# Substitutions in a nanobody against cytochrome b5

Target, cytochrome b5 from Bdelloidea: MFILEAAPNDIKLMTMAEVQQLAKQPDKCVIVINNRVYDVTKFTDEHPGGEEVLKEQNGRDASNTFEDVGHSSDAREQMKAYEIAQLRTYIY

Starting nanobody (both chains are numbered sequentially): QVQLQESGGGLVQPGGSLRLSCAASGSTFSIYTMGWYRQAPGKQRELVAAISSDGRTDYADSVKGRFTISRDNAKNTVYLQMNSLKPEDTAVYYCTADGPFLLGKYWGQGTQVTVSS

Predicted structure:
């Protein structure tokens, strides 16, 4: 079991194990991209037709898949609204 | 999975105008950054114009004041109005769509624009 500590400025931290536990909740979709944790549940509800790829990555680190696309700065900016934590692999 | 279909290319005299259209299907259009790239023979593709999901625009210096990008979210269509065309604008023009997260980056097949007397 990993313990989350708040970073300065109330940035929430999560371990991958905690991400995986959150992803098991009914109808949740939570993914990790570049050490940031995103709850994309509402995004998938609001944007039908593209949600399958996101749901396939639920509870997983999708960083390589994301970066292989070469997304624009606008695409990256939109993601900020869904960030819920930053990833931490151990307690310090 | 976004499918993009360009139209409106063709042959035009210098100083003339063309309007390119790109119809998108297969996903929610409004969240995508739409853009136009062009590629002349022997050159790398270059950004011509982009329009963000919230309507902010960006243009290559070579086309500012002559080209206007716009979008109509009700019709799932992005446009490029090209005025005061020059021979240097001759290229294949590609429509693009770029979505957030794992919504991919998509390209059309391109439409030829030829500016010649």
């Amino acid at each position: 079991m990993f313990i989350l500590e708040a970073a300065p400025n109330d940035i929430k931290l999560m371990t991958m194990a905690e991400v995986q536990q959150l992803a098991k909740q009914p109808d949740k979709c939570v993914i990790v991209i570049n050490n940031r944790v995103y709850d994309v549940t509402k995004f998938t509800d609001e944007h039908p037709g593209g949600e399958e790829v996101l749901k396939e990555q639920n509870g997983r680190d999708a960083s390589n898949t994301f970066e292989d696309v070469g997304h624009s700065s606008d695409a990256r900016e939109q993601m900020k609204a869904y960030e819920i934590a930053q990833l931490r692999t151990y307690i310090y | 999975q976004v499918q993009l279909q360009e139209s409106g290319g063709g042959l035009v005299q210098p100083g003339g105008s063309l309007r390119l259209s790109c119809a998108a299907s297969g996903s929610t259009f409004s969240i995508y950054t739409m853009g136009w790239y062009r590629q002349a023979p022997g050159k790398q593709r270059e950004l011509v114009a982009a329009i963000s999901s919230d309507g902010r625009t960006d243009y290559a210096d070579s086309v500012k004041g002559r080209f206007t990008i716009s979008r109509d979210n009700a019709k799932n269509t992005v446009y490029l109005q090209m005025n005061s065309l020059k021979p240097e604008d001759t290229a294949v023009y590609y429509c693009t769509a770029d979505g957030p997260f794992l919504l991919g980056k998509y390209w059309g097949q391109g439409t030829q624009v030829t500016v010649s007397s």

All structures and effects described here are computed predictions, and none has been confirmed by experiment.

## 1. Positions 98 and 101

The CDR3 substitutions p.Asp98Glu and p.Phe101Ile together are expected to reduce affinity relative to the starting design, our initial template. There, Asp98 hydrogen-bonds to target His71 and Ser72, while Phe101 fills a hydrophobic pocket lined by target Tyr38, Val40, Phe43, Leu54, Met79 and Tyr82. The mutant cannot be placed reliably, and either change could be responsible.

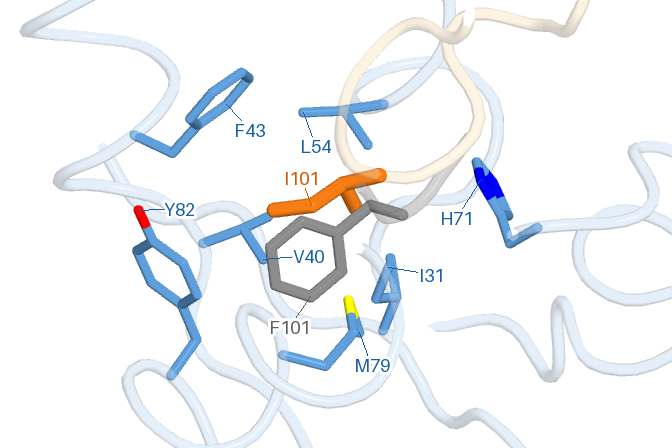
p.Phe101Ile, with the old side chain gray, the new one orange, and target residues including Phe43, Met79 and Tyr82 blue. Dashes in these pictures mark polar contacts in a single prediction; the text follows the consensus of the predictions, so the two can differ.

## 2. Position 101

With p.Phe101Tyr, the nanobody is predicted to bind more weakly. Its placement is uncertain, but the only addition is a hydroxyl, which may be hard to fit or hydrogen-bond in a largely nonpolar pocket.

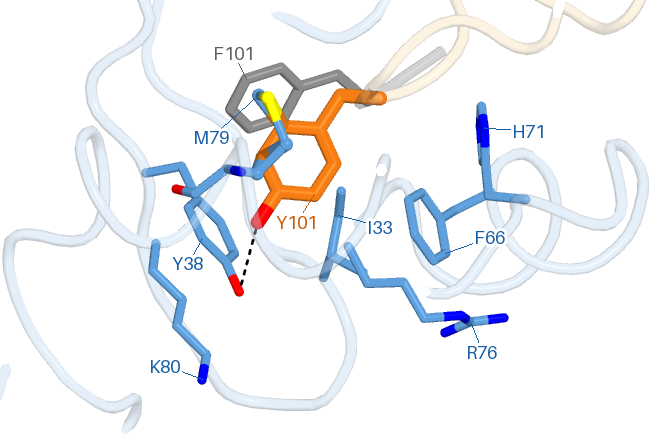
p.Phe101Tyr with target Tyr38, Phe66 and Met79.

## 3. Positions 98 and 103

Computed binding goes down with p.Asp98Tyr and p.Leu103Ala, both in CDR3. One replaces a compact hydrogen-bonding carboxylate with a bulky ring; the other trims a side chain resting on target Phe43 and Gly50. No dependable complex emerges, and the effects cannot be separated.

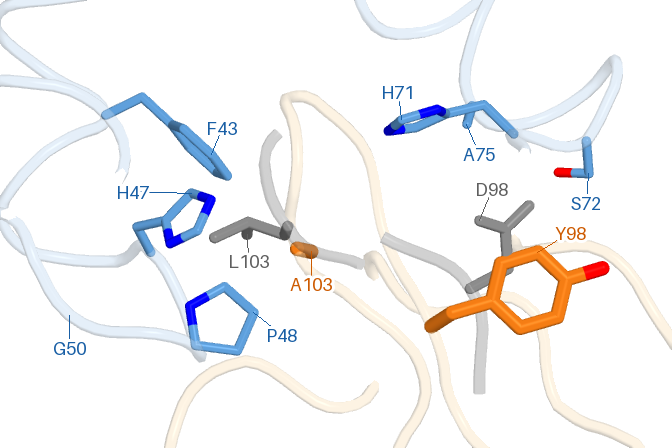
p.Asp98Tyr and p.Leu103Ala with target Phe43, His71 and Ser72.

## 4. Position 104

Introducing p.Gly104Glu in CDR3 is expected to enhance affinity greatly, and this mutant becomes the template. Glycine only grazes target Val69 and His71, whereas glutamate lies against target Val53.

Other contacts shift too. Binder Phe101 reaches target Ile33 but loses its backbone hydrogen bond to His71, binder Leu102 leaves Val53, and binder Ser53 gains a hydrogen bond to target Asp74. Glutamate forms no salt bridge, so the benefit may come from reshaping the loop by replacing a flexible glycine.

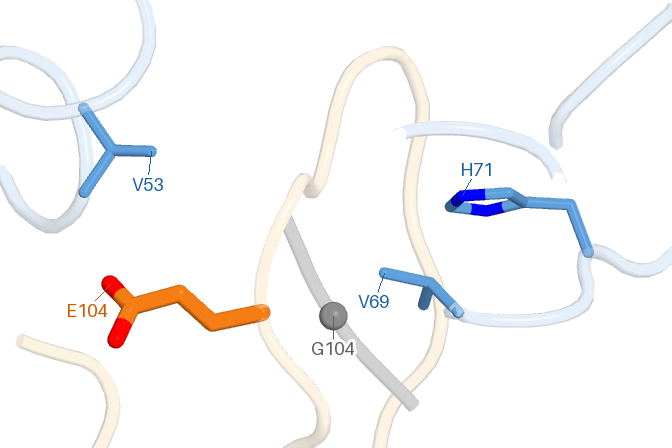
p.Gly104Glu with target Val53, Val69 and His71.

## 5. Position 101

The substitution p.Phe101Pro is predicted to be strongly deleterious. The model finds no convincing arrangement for the pair. Proline constrains the backbone beside binder Pro100 and probably leaves much of the pocket empty.

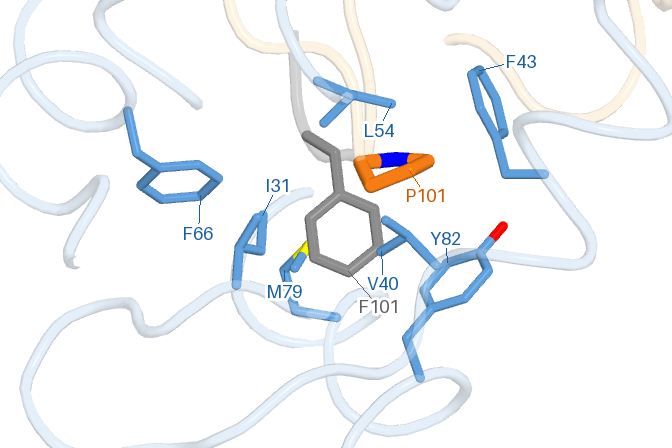
p.Phe101Pro with target Val40, Phe43 and Met79.

## 6. Position 33

A nanobody carrying p.Thr33Leu in CDR1 is much less likely to bind, by the model. The template's threonine hydrogen-bonds to target Ser72 and Asp74. Leucine is larger and has no hydroxyl, which may explain why no trustworthy complex appears.

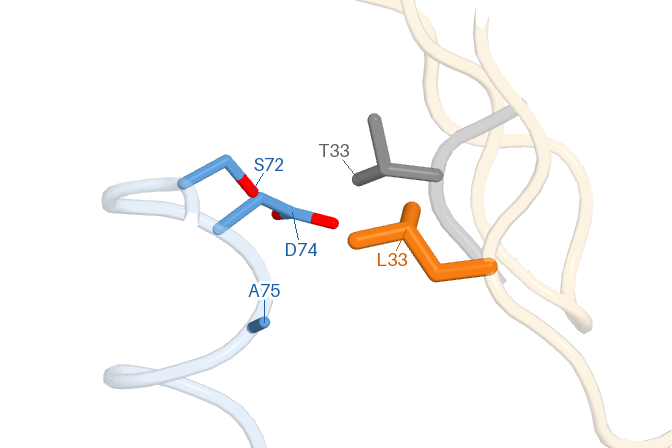
p.Thr33Leu with target Ser72, Asp74 and Ala75.

## 7. Position 101

For p.Phe101Val, computed binding goes down sharply. The binding mode is unresolved, but valine, although hydrophobic, is presumably too short to span the pocket from target Ile33 to Tyr82.

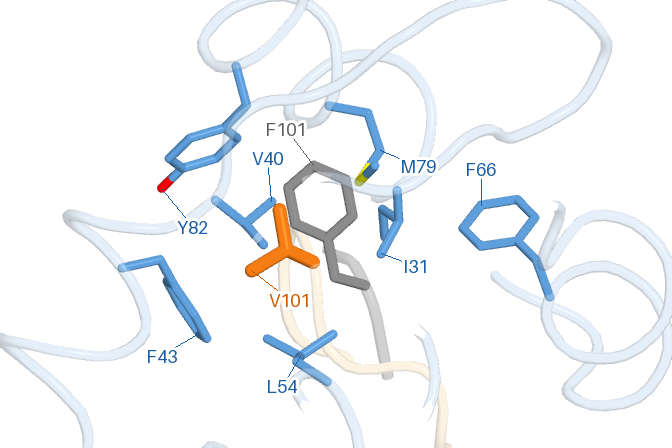
p.Phe101Val with target Val40, Phe43 and Tyr82.

## 8. Position 100

In CDR3, p.Pro100Tyr is expected to reduce affinity substantially. Proline sits against target Phe43 and Gln78, on separate helices. The mutant has no credible fit; tyrosine may crowd this spot or relax a bend that positions binder Phe101.

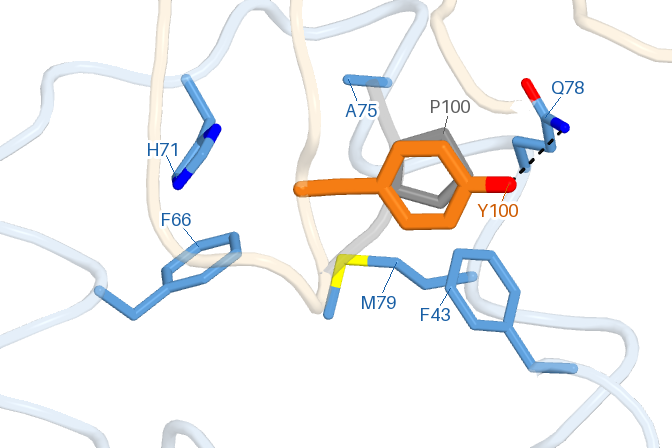
p.Pro100Tyr with target Phe43, Ala75 and Gln78.

## 9. Positions 28 and 103

Combining p.Thr28Ser in CDR1 with p.Leu103Gln gives a mutant predicted to bind far more weakly. Binder Thr28 touches target His47, and Leu103 now nestles among target Val53, Leu54, Thr65 and Phe66. A polar amide in that mostly nonpolar patch is a plausible cause, though the changes are paired and the modelled complex is unreliable.

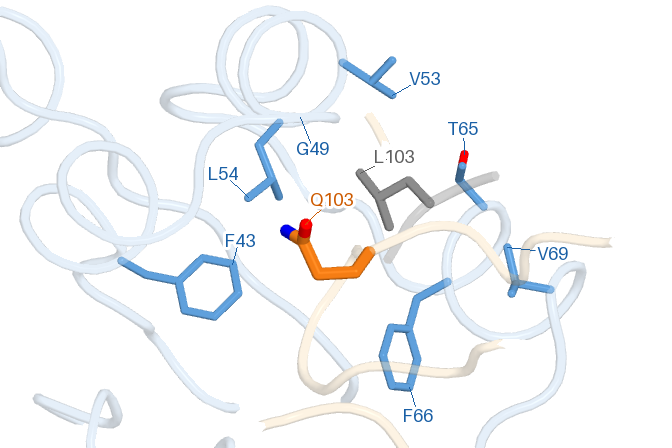
p.Leu103Gln, overlaid on the template's pose, with target Val53, Leu54 and Phe66.

## 10. Positions 54 and 104

Together, p.Asp54Gly in CDR2 and p.Glu104Gly are predicted to be highly deleterious. The mutant's position is left in doubt. Binder Asp54 has no consistent target contact, while restoring Gly104 undoes the gain isolated in mutant 4, making that the likelier cause.

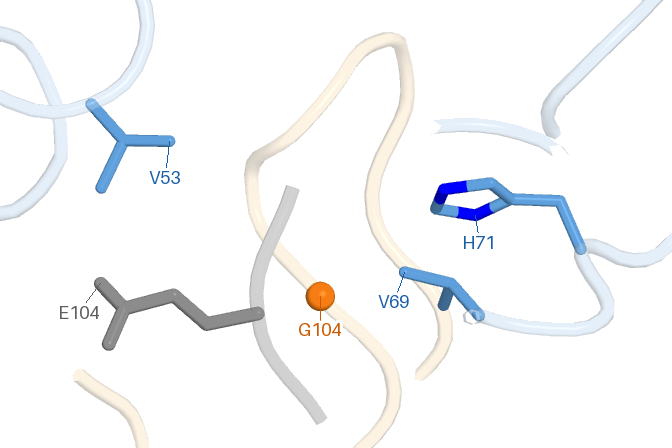
p.Glu104Gly with target Val53, Val69 and His71.

## 11. Position 101

By the model, p.Phe101Leu makes the nanobody far less likely to bind. Even this sizeable hydrophobic residue yields no clear binding mode, suggesting that the pocket needs the reach and flat shape of a phenyl ring.

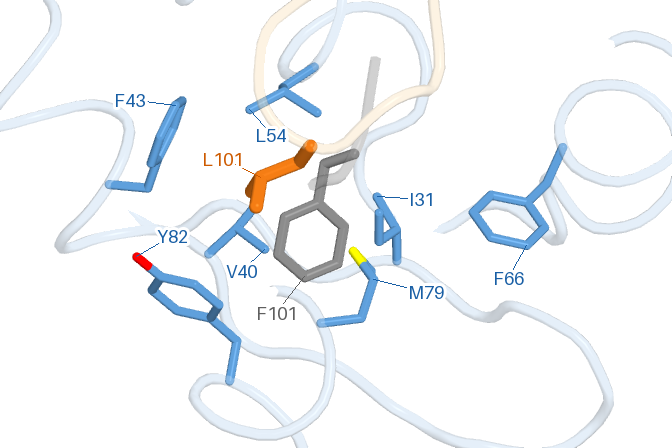
p.Phe101Leu with target Phe43, Met79 and Tyr82.

## 12. Positions 28 and 106

Computed binding goes up with p.Thr28Ser and the CDR3 substitution p.Tyr106Leu, and both enter the template. Serine hydrogen-bonds to target His47, which threonine simply leaned on. Binder Tyr106 only brushes target Gly50, and leucine makes no lasting contact. The new bond may help, but neither substitution is tested alone.

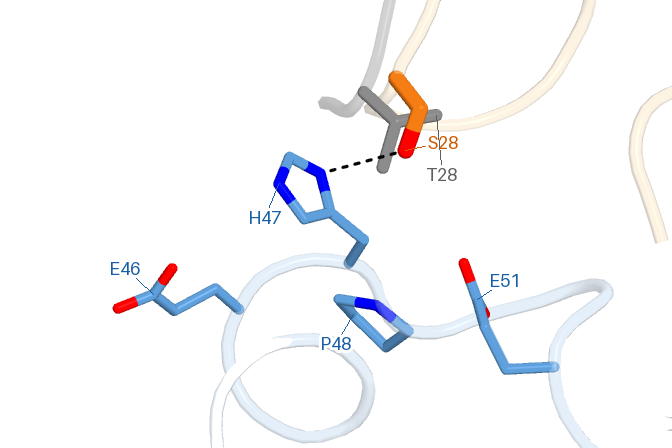
p.Thr28Ser with target Glu46, His47 and Pro48.

## 13. Position 98

On its own, p.Asp98Glu is expected to reduce affinity markedly. Glutamate keeps the hydrogen bonds to target Ser72 but loses contact with His71, and binder Thr33 no longer rests on Ser72. The charge is unchanged, so the extra methylene seems to spoil the geometry.

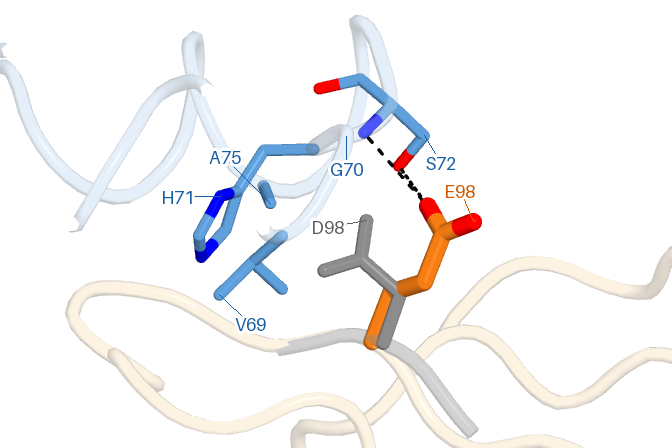
p.Asp98Glu with target Gly70, His71 and Ser72.

## 14. Positions 27 and 98

The mutant with p.Ser27Asp in CDR1 and p.Asp98Asn is predicted to bind much more weakly. Either residue at binder position 27 only skims target Pro48. Asn98 still touches target His71, but trades the hydrogen bonds to His71 and Ser72 for one to the Gly70 backbone. That loss is the likelier cause, although it is not isolated.

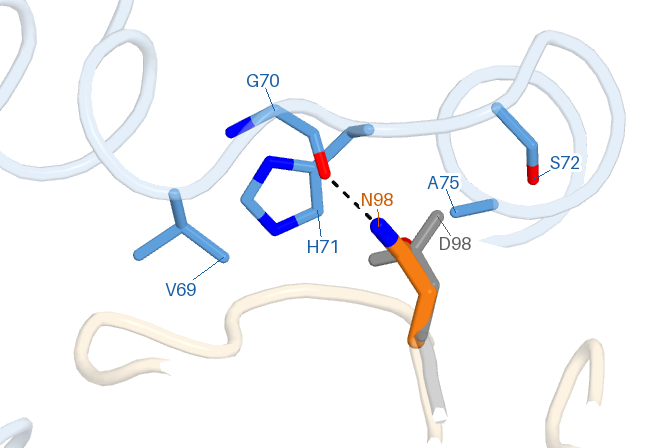
p.Asp98Asn with target Gly70, His71 and Ser72.

## 15. Positions 99 and 103

The CDR3 pair p.Gly99Arg and p.Leu103Trp is predicted to be beneficial, and is carried into the template. Binder Gly99 offers a backbone hydrogen bond to target His71; arginine instead lies on Phe43 and bonds to the Gly49 backbone.

Tryptophan retains leucine's contacts with target Leu54, Thr65 and Phe66, leaves Val53, and extends to target Ile31, Ile33, Gln57 and Ala62. It also hydrogen-bonds to Thr65 and the Ala62 backbone. A broad ring with a polar NH appears to suit this patch, though arginine may share the credit.

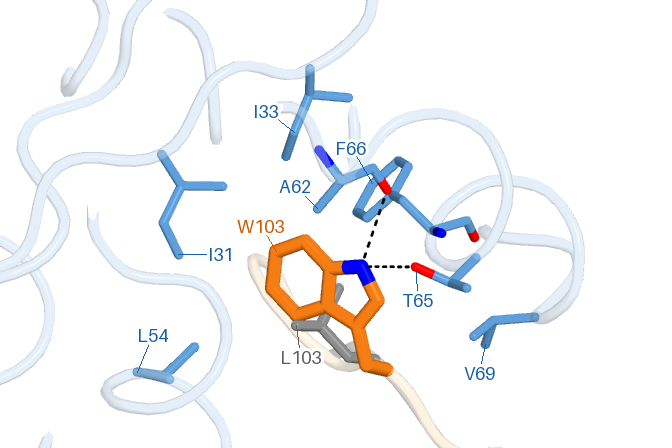
p.Leu103Trp with target Ile31, Ile33, Ala62, Thr65 and Phe66.

## 16. Positions 33 and 101

With p.Thr33Asn and p.Phe101Thr, computed binding goes down steeply. The model cannot settle on a complex. Asparagine may miss threonine's bonds to target Ser72 and Asp74, while Thr101 puts a small polar group where an aromatic ring sat. Either could account for the drop.

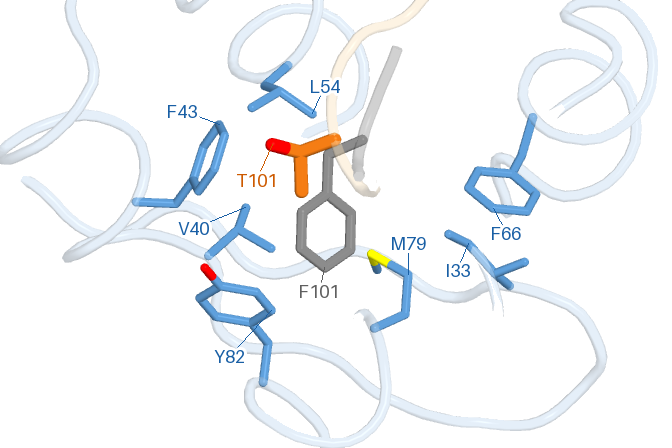
p.Phe101Thr with target Val40, Phe43 and Met79.

## 17. Position 100

The change p.Pro100Ile is expected to reduce affinity severely. Proline now fits among target Phe43, Ala75, Gln78 and Met79. As with tyrosine, no reliable placement is found, hinting that proline's compact shape and backbone constraint matter more than hydrophobicity.

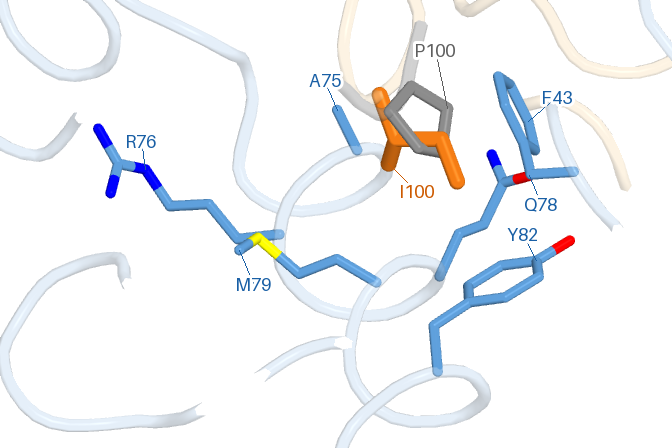
p.Pro100Ile with target Phe43, Ala75, Gln78 and Met79.

## 18. Positions 28 and 103

A mutant with p.Ser28Thr and p.Trp103Leu is less likely to bind, by the model. Threonine loses the hydrogen bond to target His47. Leucine regains target Val53 but gives up tryptophan's hydrogen bonds and its reach to the strand bearing target Ile31 and Ile33. This supports Ser28 and Trp103 jointly, without separating them.

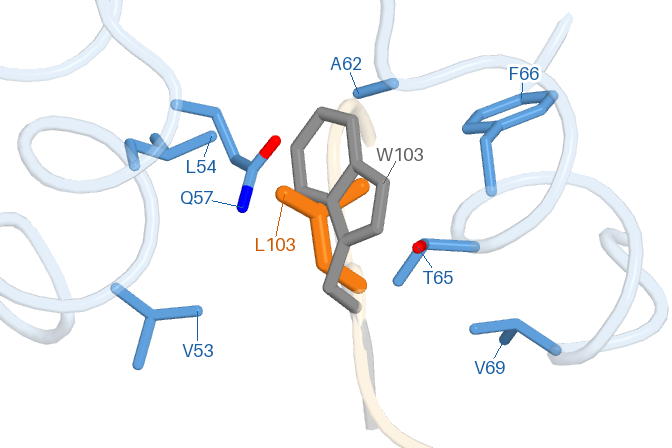
p.Trp103Leu with target Leu54, Ala62, Thr65 and Phe66.

## 19. Position 31

In CDR1, p.Ile31Gln is predicted to be strongly deleterious. Binder Ile31 rests on target Phe43 and His47, and its backbone hydrogen-bonds to Gln78. Glutamine gains a hydrogen bond to His47 but loses Phe43 and Gln78, and binder Ser28 no longer leans on His47. The new bond apparently cannot repay these losses.

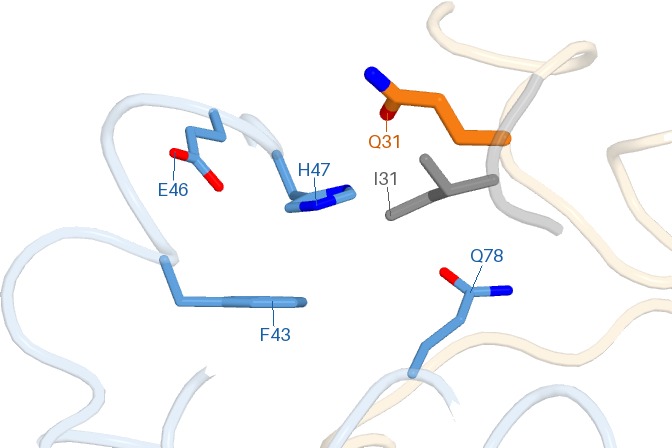
p.Ile31Gln with target Phe43, His47 and Gln78.

## What the target wants from a binder

Mutant 15 is the best design, predicted to bind far more tightly than the start through a confidently modelled interface. It carries p.Thr28Ser, p.Gly99Arg, p.Leu103Trp, p.Gly104Glu and p.Tyr106Leu.

Final sequence: QVQLQESGGGLVQPGGSLRLSCAASGSSFSIYTMGWYRQAPGKQRELVAAISSDGRTDYADSVKGRFTISRDNAKNTVYLQMNSLKPEDTAVYYCTADRPFLWEKLWGQGTQVTVSS

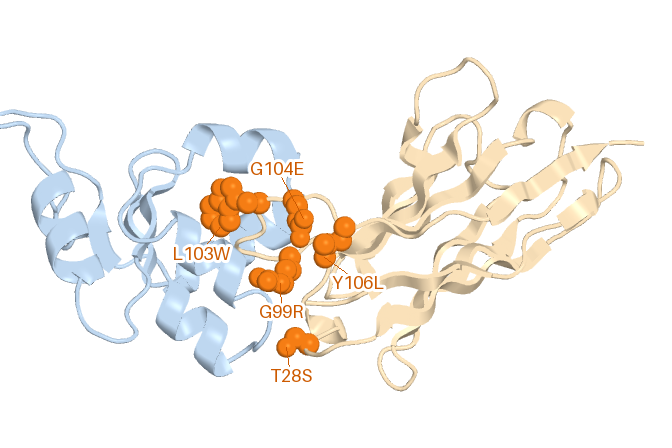
The final complex, with the target pale blue, the binder pale orange and side chains that differ from the start as orange spheres.

The predictions favor a hydrophobic core in CDR3: Phe101 in the pocket around target Phe43, Met79 and Tyr82, compact Pro100 beside it, and Trp103 against target Leu54, Thr65 and Phe66. In CDR1, nonpolar Ile31 also covers target Phe43.

Around this core they favor short, well-placed polar groups: binder Asp98 for target His71 and Ser72, and Thr33 for Ser72 and Asp74. Binder Ser53 and Arg56, never varied, add hydrogen bonding and a salt bridge to Asp74. Glutamate is preferred to glycine at 104, perhaps for loop shape, since it has no steady contact in the final complex. Ser28, Arg99, Trp103 and Leu106 are supported only in combination.

The predictions argue against replacing Pro100 or Phe101, even conservatively, against lengthening Asp98 or removing Thr33's hydroxyl, and against exchanging nonpolar packing for a polar amide at binder position 31 and probably 103.